# Fitting an antibody to a MoaF-like domain

A tyrosine in a surface loop, offering both an aromatic ring and a hydrogen-bonding hydroxyl, is the landmark of this site. It belongs to our target, a MoaF-like domain-containing protein from Actinomycetota, and the binder is an antibody Fv. All structures and binding outcomes here come from computation rather than experiment.

Target sequence: MSETFPAANKKAVIDFGYDGPFGPFAAELSFNEADSTVTFLVTRGSMLDKTETCSYEASMITEGIWLVMWREADGLTVVQIQDFNTGRVTSGVTTPDHQLVQINGAISLL

Starting design: VH: QVQLQQSGPGLVKPSGTLSLTCAVSGASILRHGDWSWVRQSPGRGLEWIGGIDYTGEILYSPSLKSRVTMSVDQPKNQFSLHLTSVTAADTAVYYCARLGSRNPYWGQGTLVTVSS VL: DIQLTQSPSSLSVSVGDRVTITCRASQANSNNLAWYQQKPGKAPKLLLYAASKLQSGVPSRFSGSGSGTDFTLTISSLQPEDFATYYCQHFSKYTFFGGGTKVEIK

Co-folded model of the target and the binder:
């Protein structure tokens, strides 16, 4: 039976704690499947309240584990492995000045 | 526009309890950042008392932990500070604030004097 | 427990001087360090966040640098409105403030 994207048309909380490379960081991701958009809202950290609606792509890696990707207007590319089986997220971020950053955290559906 | 409005008495007797409330508009405490109580006295400058994160987890300064409690009233979108067994050393201006970001907000400040 | 030690505790300086204030953390930490300016009777005003990022509306004569344990606030050419007390603040699970640096007219 094929799996639908678990966060489709839902909000997910991604929480990277206080001690990662970006310092304190958490966000809400709101997925709109009809428009293929994700809206992020930063809920902890130096960029608190930053929000943007981005086009996203999501594909299943295996049951419960999804690759989710988007680009942000400021030139960041975000690639996440969202593991809904364990509630873990790994996010890879590349910046317009070619920095490569990986952060690890928790994901939960609202 | 996020606004923080403080309320509570400015005079407290020694050994009593200091109680302050911060009403927040323009943001939800349990969704938008980390919310703190901070105080400032002439001898110690700015001192963080404790904070509430977006999940509702509450942490206290180790130096005040035994005497402080904080709480959230989610329906009213308010958070409160209670500091027990006060002495003259607790006389300070108390602020509520949203800290740790590019968009900090501070309450108006409340001078609390501990005096008989 | 992270302690933030600011140096110096006070400065006596003239308009036009370059001012340097340091903040040292007792442990290596994230770069989520902020600098605040405070004038008497007012709440602190954010100058810099994330160690080096300038807050909107803050003049470009203010700059920040550093990482790990050692952080610096620099005012490249002091103006009359810059006489104030400056605090560093580290935000993590706990929040800590430096002891402050009072910048006074010579």
């Amino acid at each position: 039976m094929s799996e639908t994207f678990p966060a489709a048309n839902k909000k997910a909380v991604i929480d990277f704690g206080y001690d990662g490379p970006f310092g304190p960081f958490a966000a809400e991701l709101s997925f709109n499947e009809a428009d293929s958009t994700v809206t992020f809202l930063v809920t902890r950290g130096s960029m608190l309240d930053k929000t943007e609606t981005c086009s996203y792509e999501a594909s299943m890696i295996t049951e419960g584990i999804w690759l989710v990707m988007w680009r942000e207007a400021d030139g960041l590319t975000v690639v996440q492995i969202q593991d809904f089986n364990t509630g873990r997220v790994t996010s890879g971020v590349t910046t317009p000045d070619h920095q490569l950053v990986q952060i690890n955290g928790a994901i939960s559906l609202l | 526009q996020v606004q923080l409005q403080q309320s509570g008495p400015g005079l407290v007797k020694p050994s009593g309890t200091l109680s302050l409330t911060c009403a927040v508009s323009g943001a939800s405490i349990l969704r938008h950042g980390d919310w703190s109580w901070v105080r400032q006295s002439p001898g110690r400058g700015l001192e963080w008392i404790g904070g509430i994160d977006y999940t509702g987890e509450i942490l206290y300064s180790p130096s005040l932990k035994s005497r402080v409690t904080m709480s959230v009233d989610q329906p009213k979108n308010q958070f409160s500070l209670h500091l027990t067994s006060v002495t003259a050393a607790d006389t300070a201006v108390y602020y509520c604030a949203r800290l740790g970001s590019r968009n900090p907000y501070w309450g108006q400040g409340t001078l609390v004097t501990v005096s008989s | 427990d992270i302690q933030l030690t600011q140096s110096p505790s006070s400065l006596s300086v003239s308009v036009g001087d370059r001012v340097t204030i340091t903040c040292r953390a007792s442990q290596a930490n994230s770069n989520n360090l902020a600098w605040y300016q405070q004038k008497p009777g007012k709440a602190p005003k954010l100058l810099l966040y994330a160690a080096s990022k300038l807050q909107s509306g803050v003049p470009s004569r203010f700059s920040g640098s550093g990482s790990g344990t050692d952080f610096t606030l620099t005012i490249s050419s002091l103006q009359p409105e810059d006489f104030a007390t400056y605090y560093c603040q580290h935000f993590s699970k706990y929040t800590f403030f430096g002891g402050g640096t009072k910048v006074e007219i010579k």

Binder residues carry H: or L: for the heavy or light chain, and target residues have no prefix. Numbering is sequential along each chain.

At the start, H:Asp34 hydrogen-bonds to the landmark, Tyr18, while L:Phe91 and L:Lys93 rest against it. H:Tyr54 lies across the target's strands and hydrogen-bonds to Asp15. Salt bridges join H:Arg31 to Glu28, H:Asp53 to Arg44 and H:Arg98 to Asp49. Each design is built on, and compared with, the best so far, called the incumbent.

## 1. H:S101N

H:S101N, in CDR-H3, is likely a wash. Asparagine leans on Ser46 and Leu48 just as serine does. Nearby, H:Arg102 gains a hydrogen bond to the Leu48 backbone, without evident benefit. The starting design remains the incumbent.

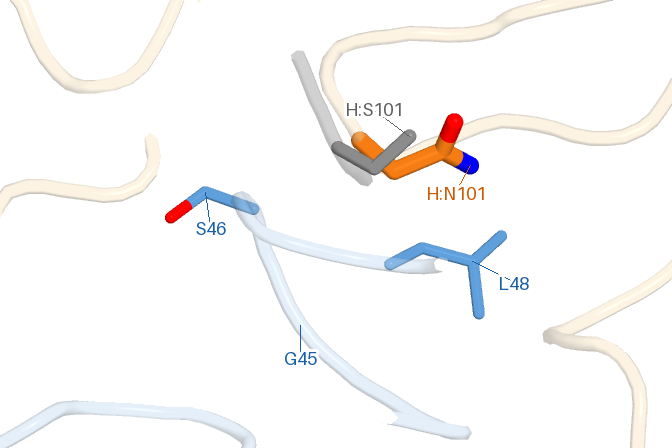
H:S101N is shown with the old side chain gray, the new one orange, and target residues Gly45, Ser46 and Leu48 blue. The close-ups each come from a single predicted structure, whose polar contacts are dashed; the description keeps to bonds found in a majority of the models.

## 2. H:H32T, L:S92N and L:K93R

As a result of H:H32T, L:S92N and L:K93R, predicted affinity rises. In CDR-H1, threonine settles against Thr43, which histidine only grazes. In CDR-L3, asparagine reaches farther than serine and hydrogen-bonds to Asp19 and the Tyr18 backbone, while arginine keeps lysine's contact with Tyr18. The new bonds may outweigh the loss of L:Asn32's contact with Pro24, though no mutation can be credited alone. All three carry forward.

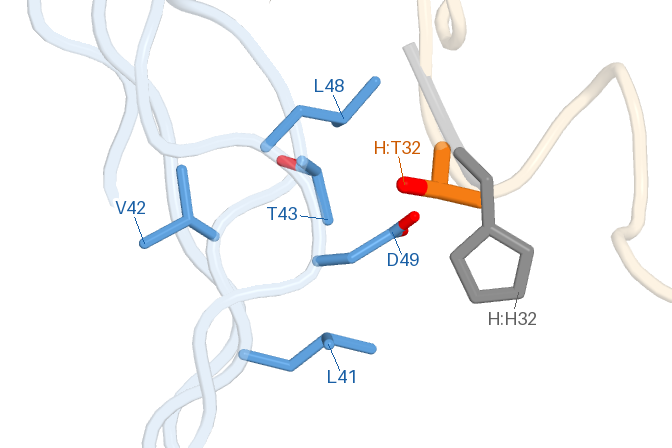
H:H32T is shown among target residues Leu41, Thr43, Leu48 and Asp49.

## 3. H:D53N, H:N103D, L:Y49F and L:F91Y

Together, H:D53N, H:N103D, L:Y49F and L:F91Y render the binder far less potent in the model, and no reliable complex emerges. Neutralizing H:Asp53 in CDR-H2 would remove its salt bridge to Arg44, and a hydroxyl added to L:Phe91 might crowd Tyr18 or Pro24. The other two positions make only marginal contact in the incumbent. The cause is unresolved, and nothing is kept.

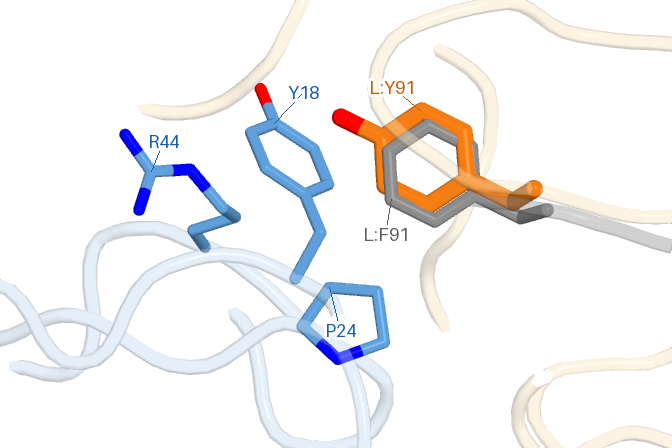
L:F91Y is shown beside target residues Tyr18, Pro24 and Arg44.

## 4. H:G33T, H:Y54R, H:S101I and L:Y49F

With H:G33T, H:Y54R, H:S101I and L:Y49F in place, the antibody is expected to bind far worse. Its placement is uncertain, so we reason from the old contacts. A branched side chain could disturb H:Gly33's backbone hydrogen bond with Thr43. Replacing H:Tyr54 removes a ring from Val13 and Ala26 and brings positive charge toward Arg44. The incumbent stays.

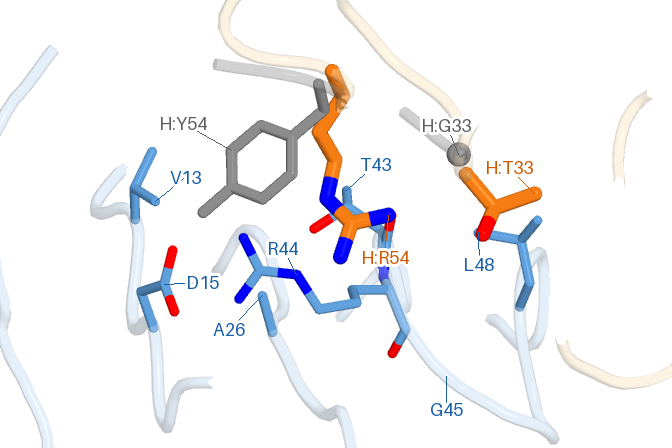
H:Y54R and H:G33T are overlaid on the incumbent's pose near target residues Val13, Asp15, Thr43 and Arg44.

## 5. H:L59F

Once H:L59F is made, the modelled interaction is strengthened. Leucine at this CDR-H2 position has no lasting contact, whereas phenylalanine reaches Tyr18, plausibly supplying favorable aromatic packing. The light chain also gains contacts with Ser46 and Met47, although hydrogen bonds from H:Asp34 to Tyr18 and L:Asn92 to Asp19 disappear. This design becomes the incumbent.

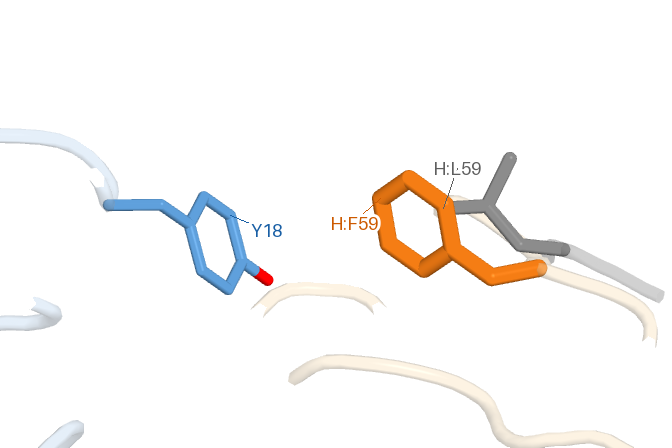
H:L59F is shown with the target's Tyr18.

## 6. H:R31F, H:Y54V and H:S101K

On this prediction, H:R31F, H:Y54V and H:S101K would make binding far weaker, with no trustworthy bound structure. Phenylalanine cannot replace arginine's salt bridge to Glu28. Valine has neither tyrosine's broad face nor its hydroxyl for Asp15. Either loss, or the long lysine in CDR-H3, could contribute, and the set is discarded.

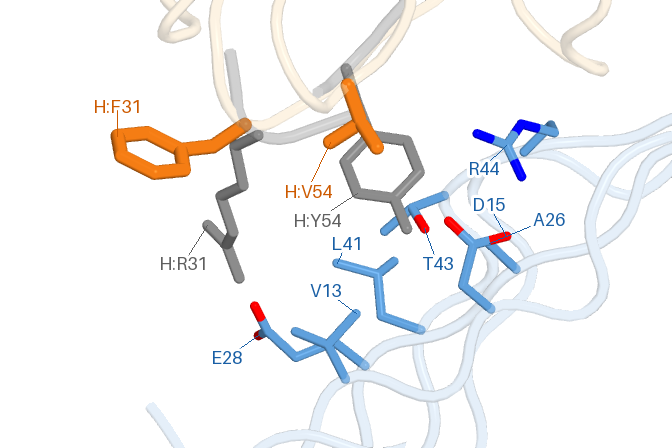
H:Y54V and H:R31F are superimposed on the incumbent's pose beside target residues Val13, Asp15, Glu28 and Arg44.

## 7. L:F91I

L:F91I is likely a setback. The phenylalanine ring in CDR-L3 sits against Tyr18 and Pro24, but isoleucine merely brushes Pro24. H:Arg102 also loses its backbone hydrogen bond with Ser46. Hydrophobicity alone seems insufficient without the ring's reach and flat shape, so phenylalanine stays.

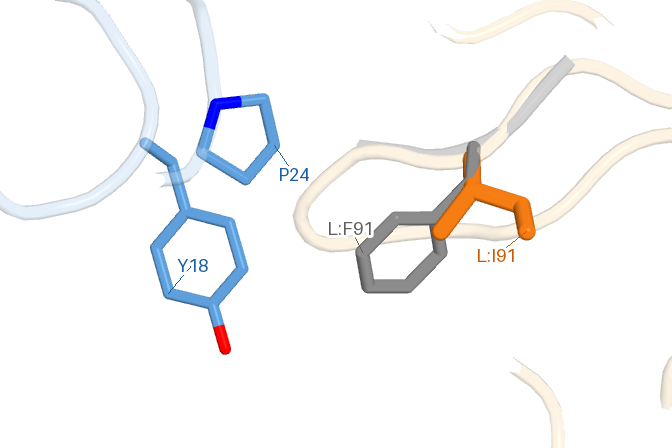
L:F91I is shown with target residues Tyr18 and Pro24.

## 8. H:R31H, H:Y54I and H:R98I

As a result of H:R31H, H:Y54I and H:R98I, much of the computed affinity is lost. No dependable complex is available to inspect. The mutations remove the arginines paired with Glu28 and Asp49, along with the tyrosine covering the strands. Each is a plausible cause, and none is retained.

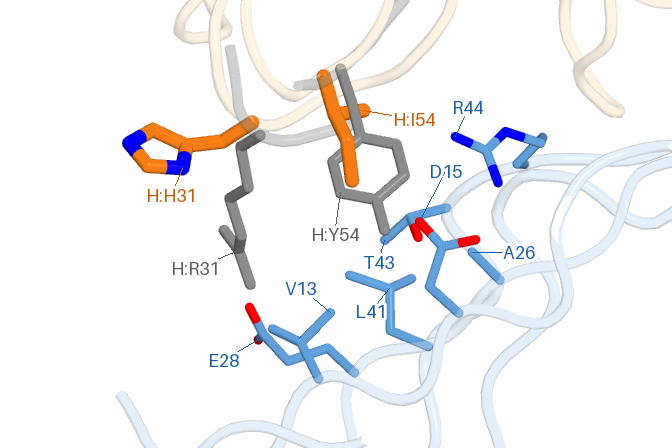
H:Y54I and H:R31H are laid onto the incumbent's pose near target residues Asp15, Ala26, Glu28 and Arg44.

## 9. H:L99I, H:S101G, L:S30K and L:N31Y

H:L99I, H:S101G, L:S30K and L:N31Y are predicted to render the binder more potent. In CDR-L1, tyrosine reaches Pro21 and Phe22, nonpolar rings that asparagine leaves unengaged. Glycine gives up most of serine's packing, and neither H:Ile99 nor L:Lys30 holds a steady contact. H:Asp34 regains its hydrogen bond to Tyr18. The tyrosine offers a tempting explanation, but its effect is not isolated. All four mutations enter the incumbent.

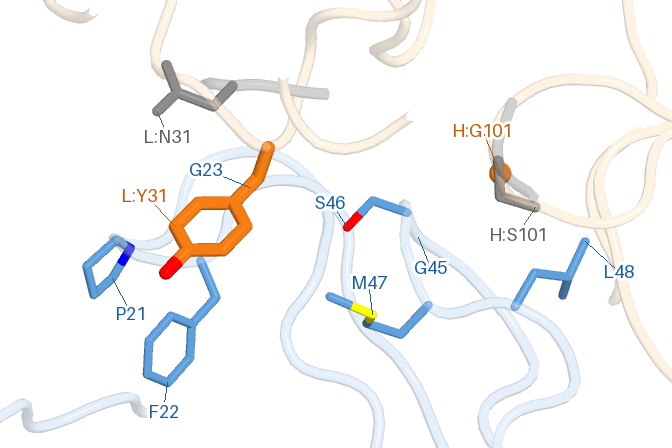
H:S101G and L:N31Y are shown with target residues Pro21, Phe22, Ser46 and Leu48.

## 10. H:G101A

With H:G101A in place, the antibody is expected to bind about the same. Alanine's methyl group restores packing against Ser46 and Leu48, which glycine only skims. That contact apparently contributes little, so glycine stays.

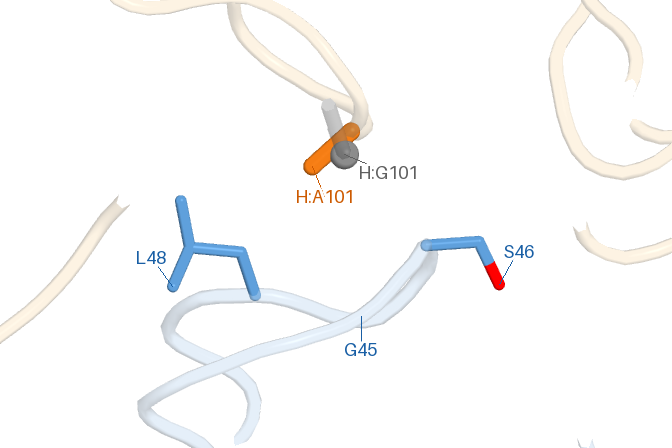
H:G101A is shown beside target residues Gly45, Ser46 and Leu48.

## 11. L:R93D

Once L:R93D is made, the predicted interaction is undermined. In the current incumbent, L:Arg93 touches Tyr18 and forms a salt bridge with Asp19. Aspartate still meets Tyr18, but the bridge is gone, as is L:Asn92's bond to the Tyr18 backbone. Like charges probably make poor neighbors here, and arginine is retained.

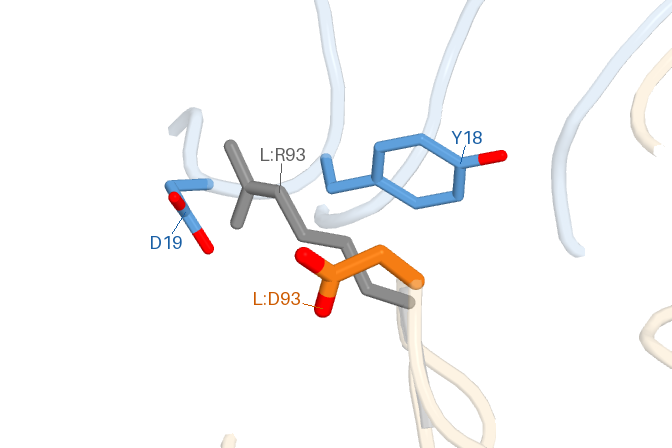
L:R93D is shown with target residues Tyr18 and Asp19.

## 12. H:R31N, L:Y31H and L:Y49W

By this calculation, H:R31N, L:Y31H and L:Y49W would make binding weaker. H:Asn31 loses the Glu28 salt bridge. L:His31 keeps contact with Phe22 but trades packing against Pro21 for a hydrogen bond to its backbone. In the framework, L:Trp49 covers Ser46 and Met47 as tyrosine does, while L:Lys53 loses Met47. Lost charge pairing and lost packing may both matter. The incumbent stands.

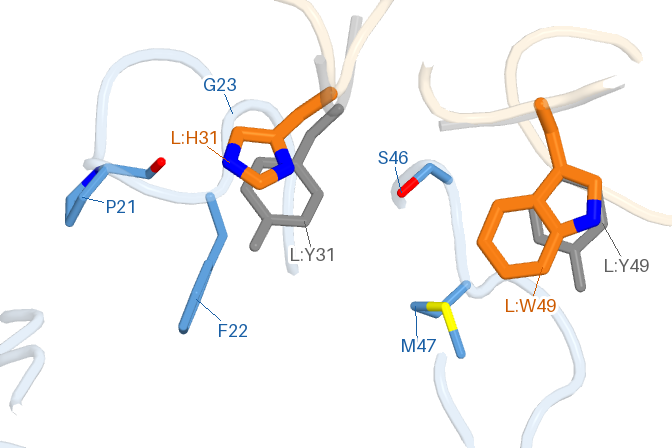
L:Y31H and L:Y49W are shown near target residues Pro21, Phe22, Ser46 and Met47.

## 13. H:G101N, L:F91K and L:N92L

The combination of H:G101N, L:F91K and L:N92L is likely a severe setback, and yields no credible binding arrangement. Lysine puts a charge where a ring meets Pro24, and leucine's side chain cannot hydrogen-bond to the Tyr18 backbone. Because design 1 tolerates H:Asn101, albeit in an earlier background, suspicion falls on the light-chain pair. Nothing carries forward.

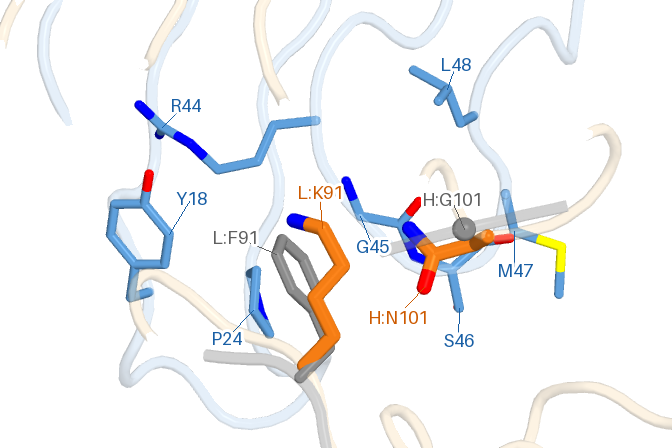
H:G101N and L:F91K are overlaid on the incumbent's pose with target residues Tyr18, Pro24, Ser46 and Leu48.

## 14. H:R98H

As a result of H:R98H, modelled affinity falls. Histidine at this CDR-H3 position still touches Leu48, but a hydrogen bond replaces the salt bridge to Asp49. Bonds from H:Asp34 to Tyr18 and H:Arg102 to the Leu48 backbone also vanish, despite new CDR-H1 contacts with Leu41. Shorter and mostly neutral, histidine seems a poor substitute, so arginine stays.

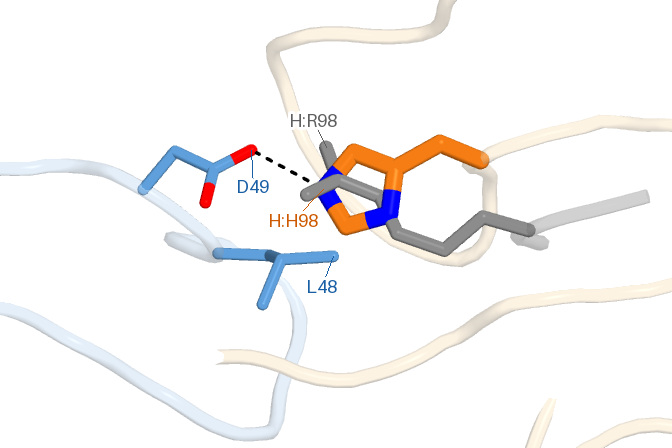
H:R98H is shown beside target residues Leu48 and Asp49.

## 15. H:R98N, L:A50Y and L:R93G

H:R98N, L:A50Y and L:R93G render the binder far less potent in the prediction, leaving its position unresolved. The arginines serving Asp49 and Asp19 are both removed, and designs 11 and 14 suggest that this is costly. In CDR-L2, tyrosine might also crowd Ser46 and Met47, which alanine scarcely reaches. The incumbent is unchanged.

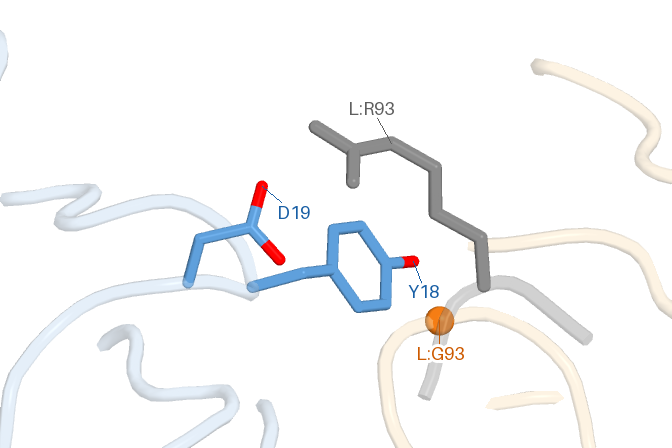
L:R93G is superimposed on the incumbent's pose near target residues Tyr18 and Asp19.

## What this target wants from a binder

Design 9 is the overall best and is predicted to bind far better than the start. It carries H:H32T, H:L59F, H:L99I, H:S101G, L:S30K, L:N31Y, L:S92N and L:K93R.

Final design: VH: QVQLQQSGPGLVKPSGTLSLTCAVSGASILRTGDWSWVRQSPGRGLEWIGGIDYTGEIFYSPSLKSRVTMSVDQPKNQFSLHLTSVTAADTAVYYCARIGGRNPYWGQGTLVTVSS VL: DIQLTQSPSSLSVSVGDRVTITCRASQANKYNLAWYQQKPGKAPKLLLYAASKLQSGVPSRFSGSGSGTDFTLTISSLQPEDFATYYCQHFNRYTFFGGGTKVEIK

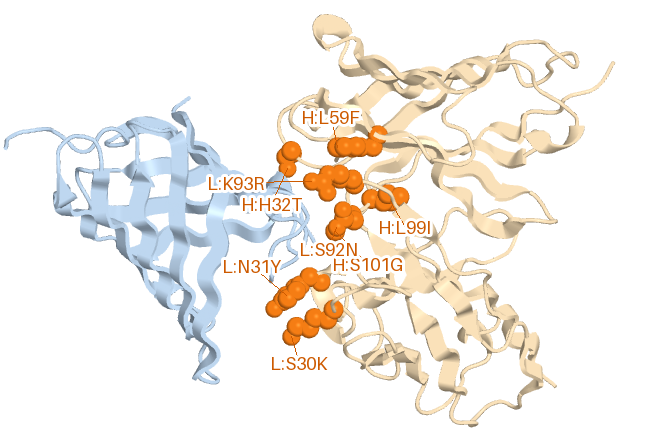
The whole final complex is shown with the target pale blue, the binder pale orange, and side chains that differ from the start as orange spheres.

The predictions favor aromatic side chains along the target's tyrosine loop: H:Phe59 against Tyr18, L:Phe91 against Pro24 and, less certainly, L:Tyr31 against Pro21 and Phe22. Polar partners for Tyr18, including H:Asp34 and L:Asn92, complete this patch.

They also favor complementary charges. Single mutations support H:Arg98 opposite Asp49 and L:Arg93 opposite Asp19. The case for H:Arg31 at Glu28, H:Asp53 at Arg44 and H:Tyr54 across the strands rests on contacts and combined mutations. H:Gly33 and H:Arg102 add backbone hydrogen bonds, while the position of H:Gly101 tolerates small, neutral alternatives.

On these predictions, avoid reversing or neutralizing paired charges and replacing well-seated rings with aliphatic side chains.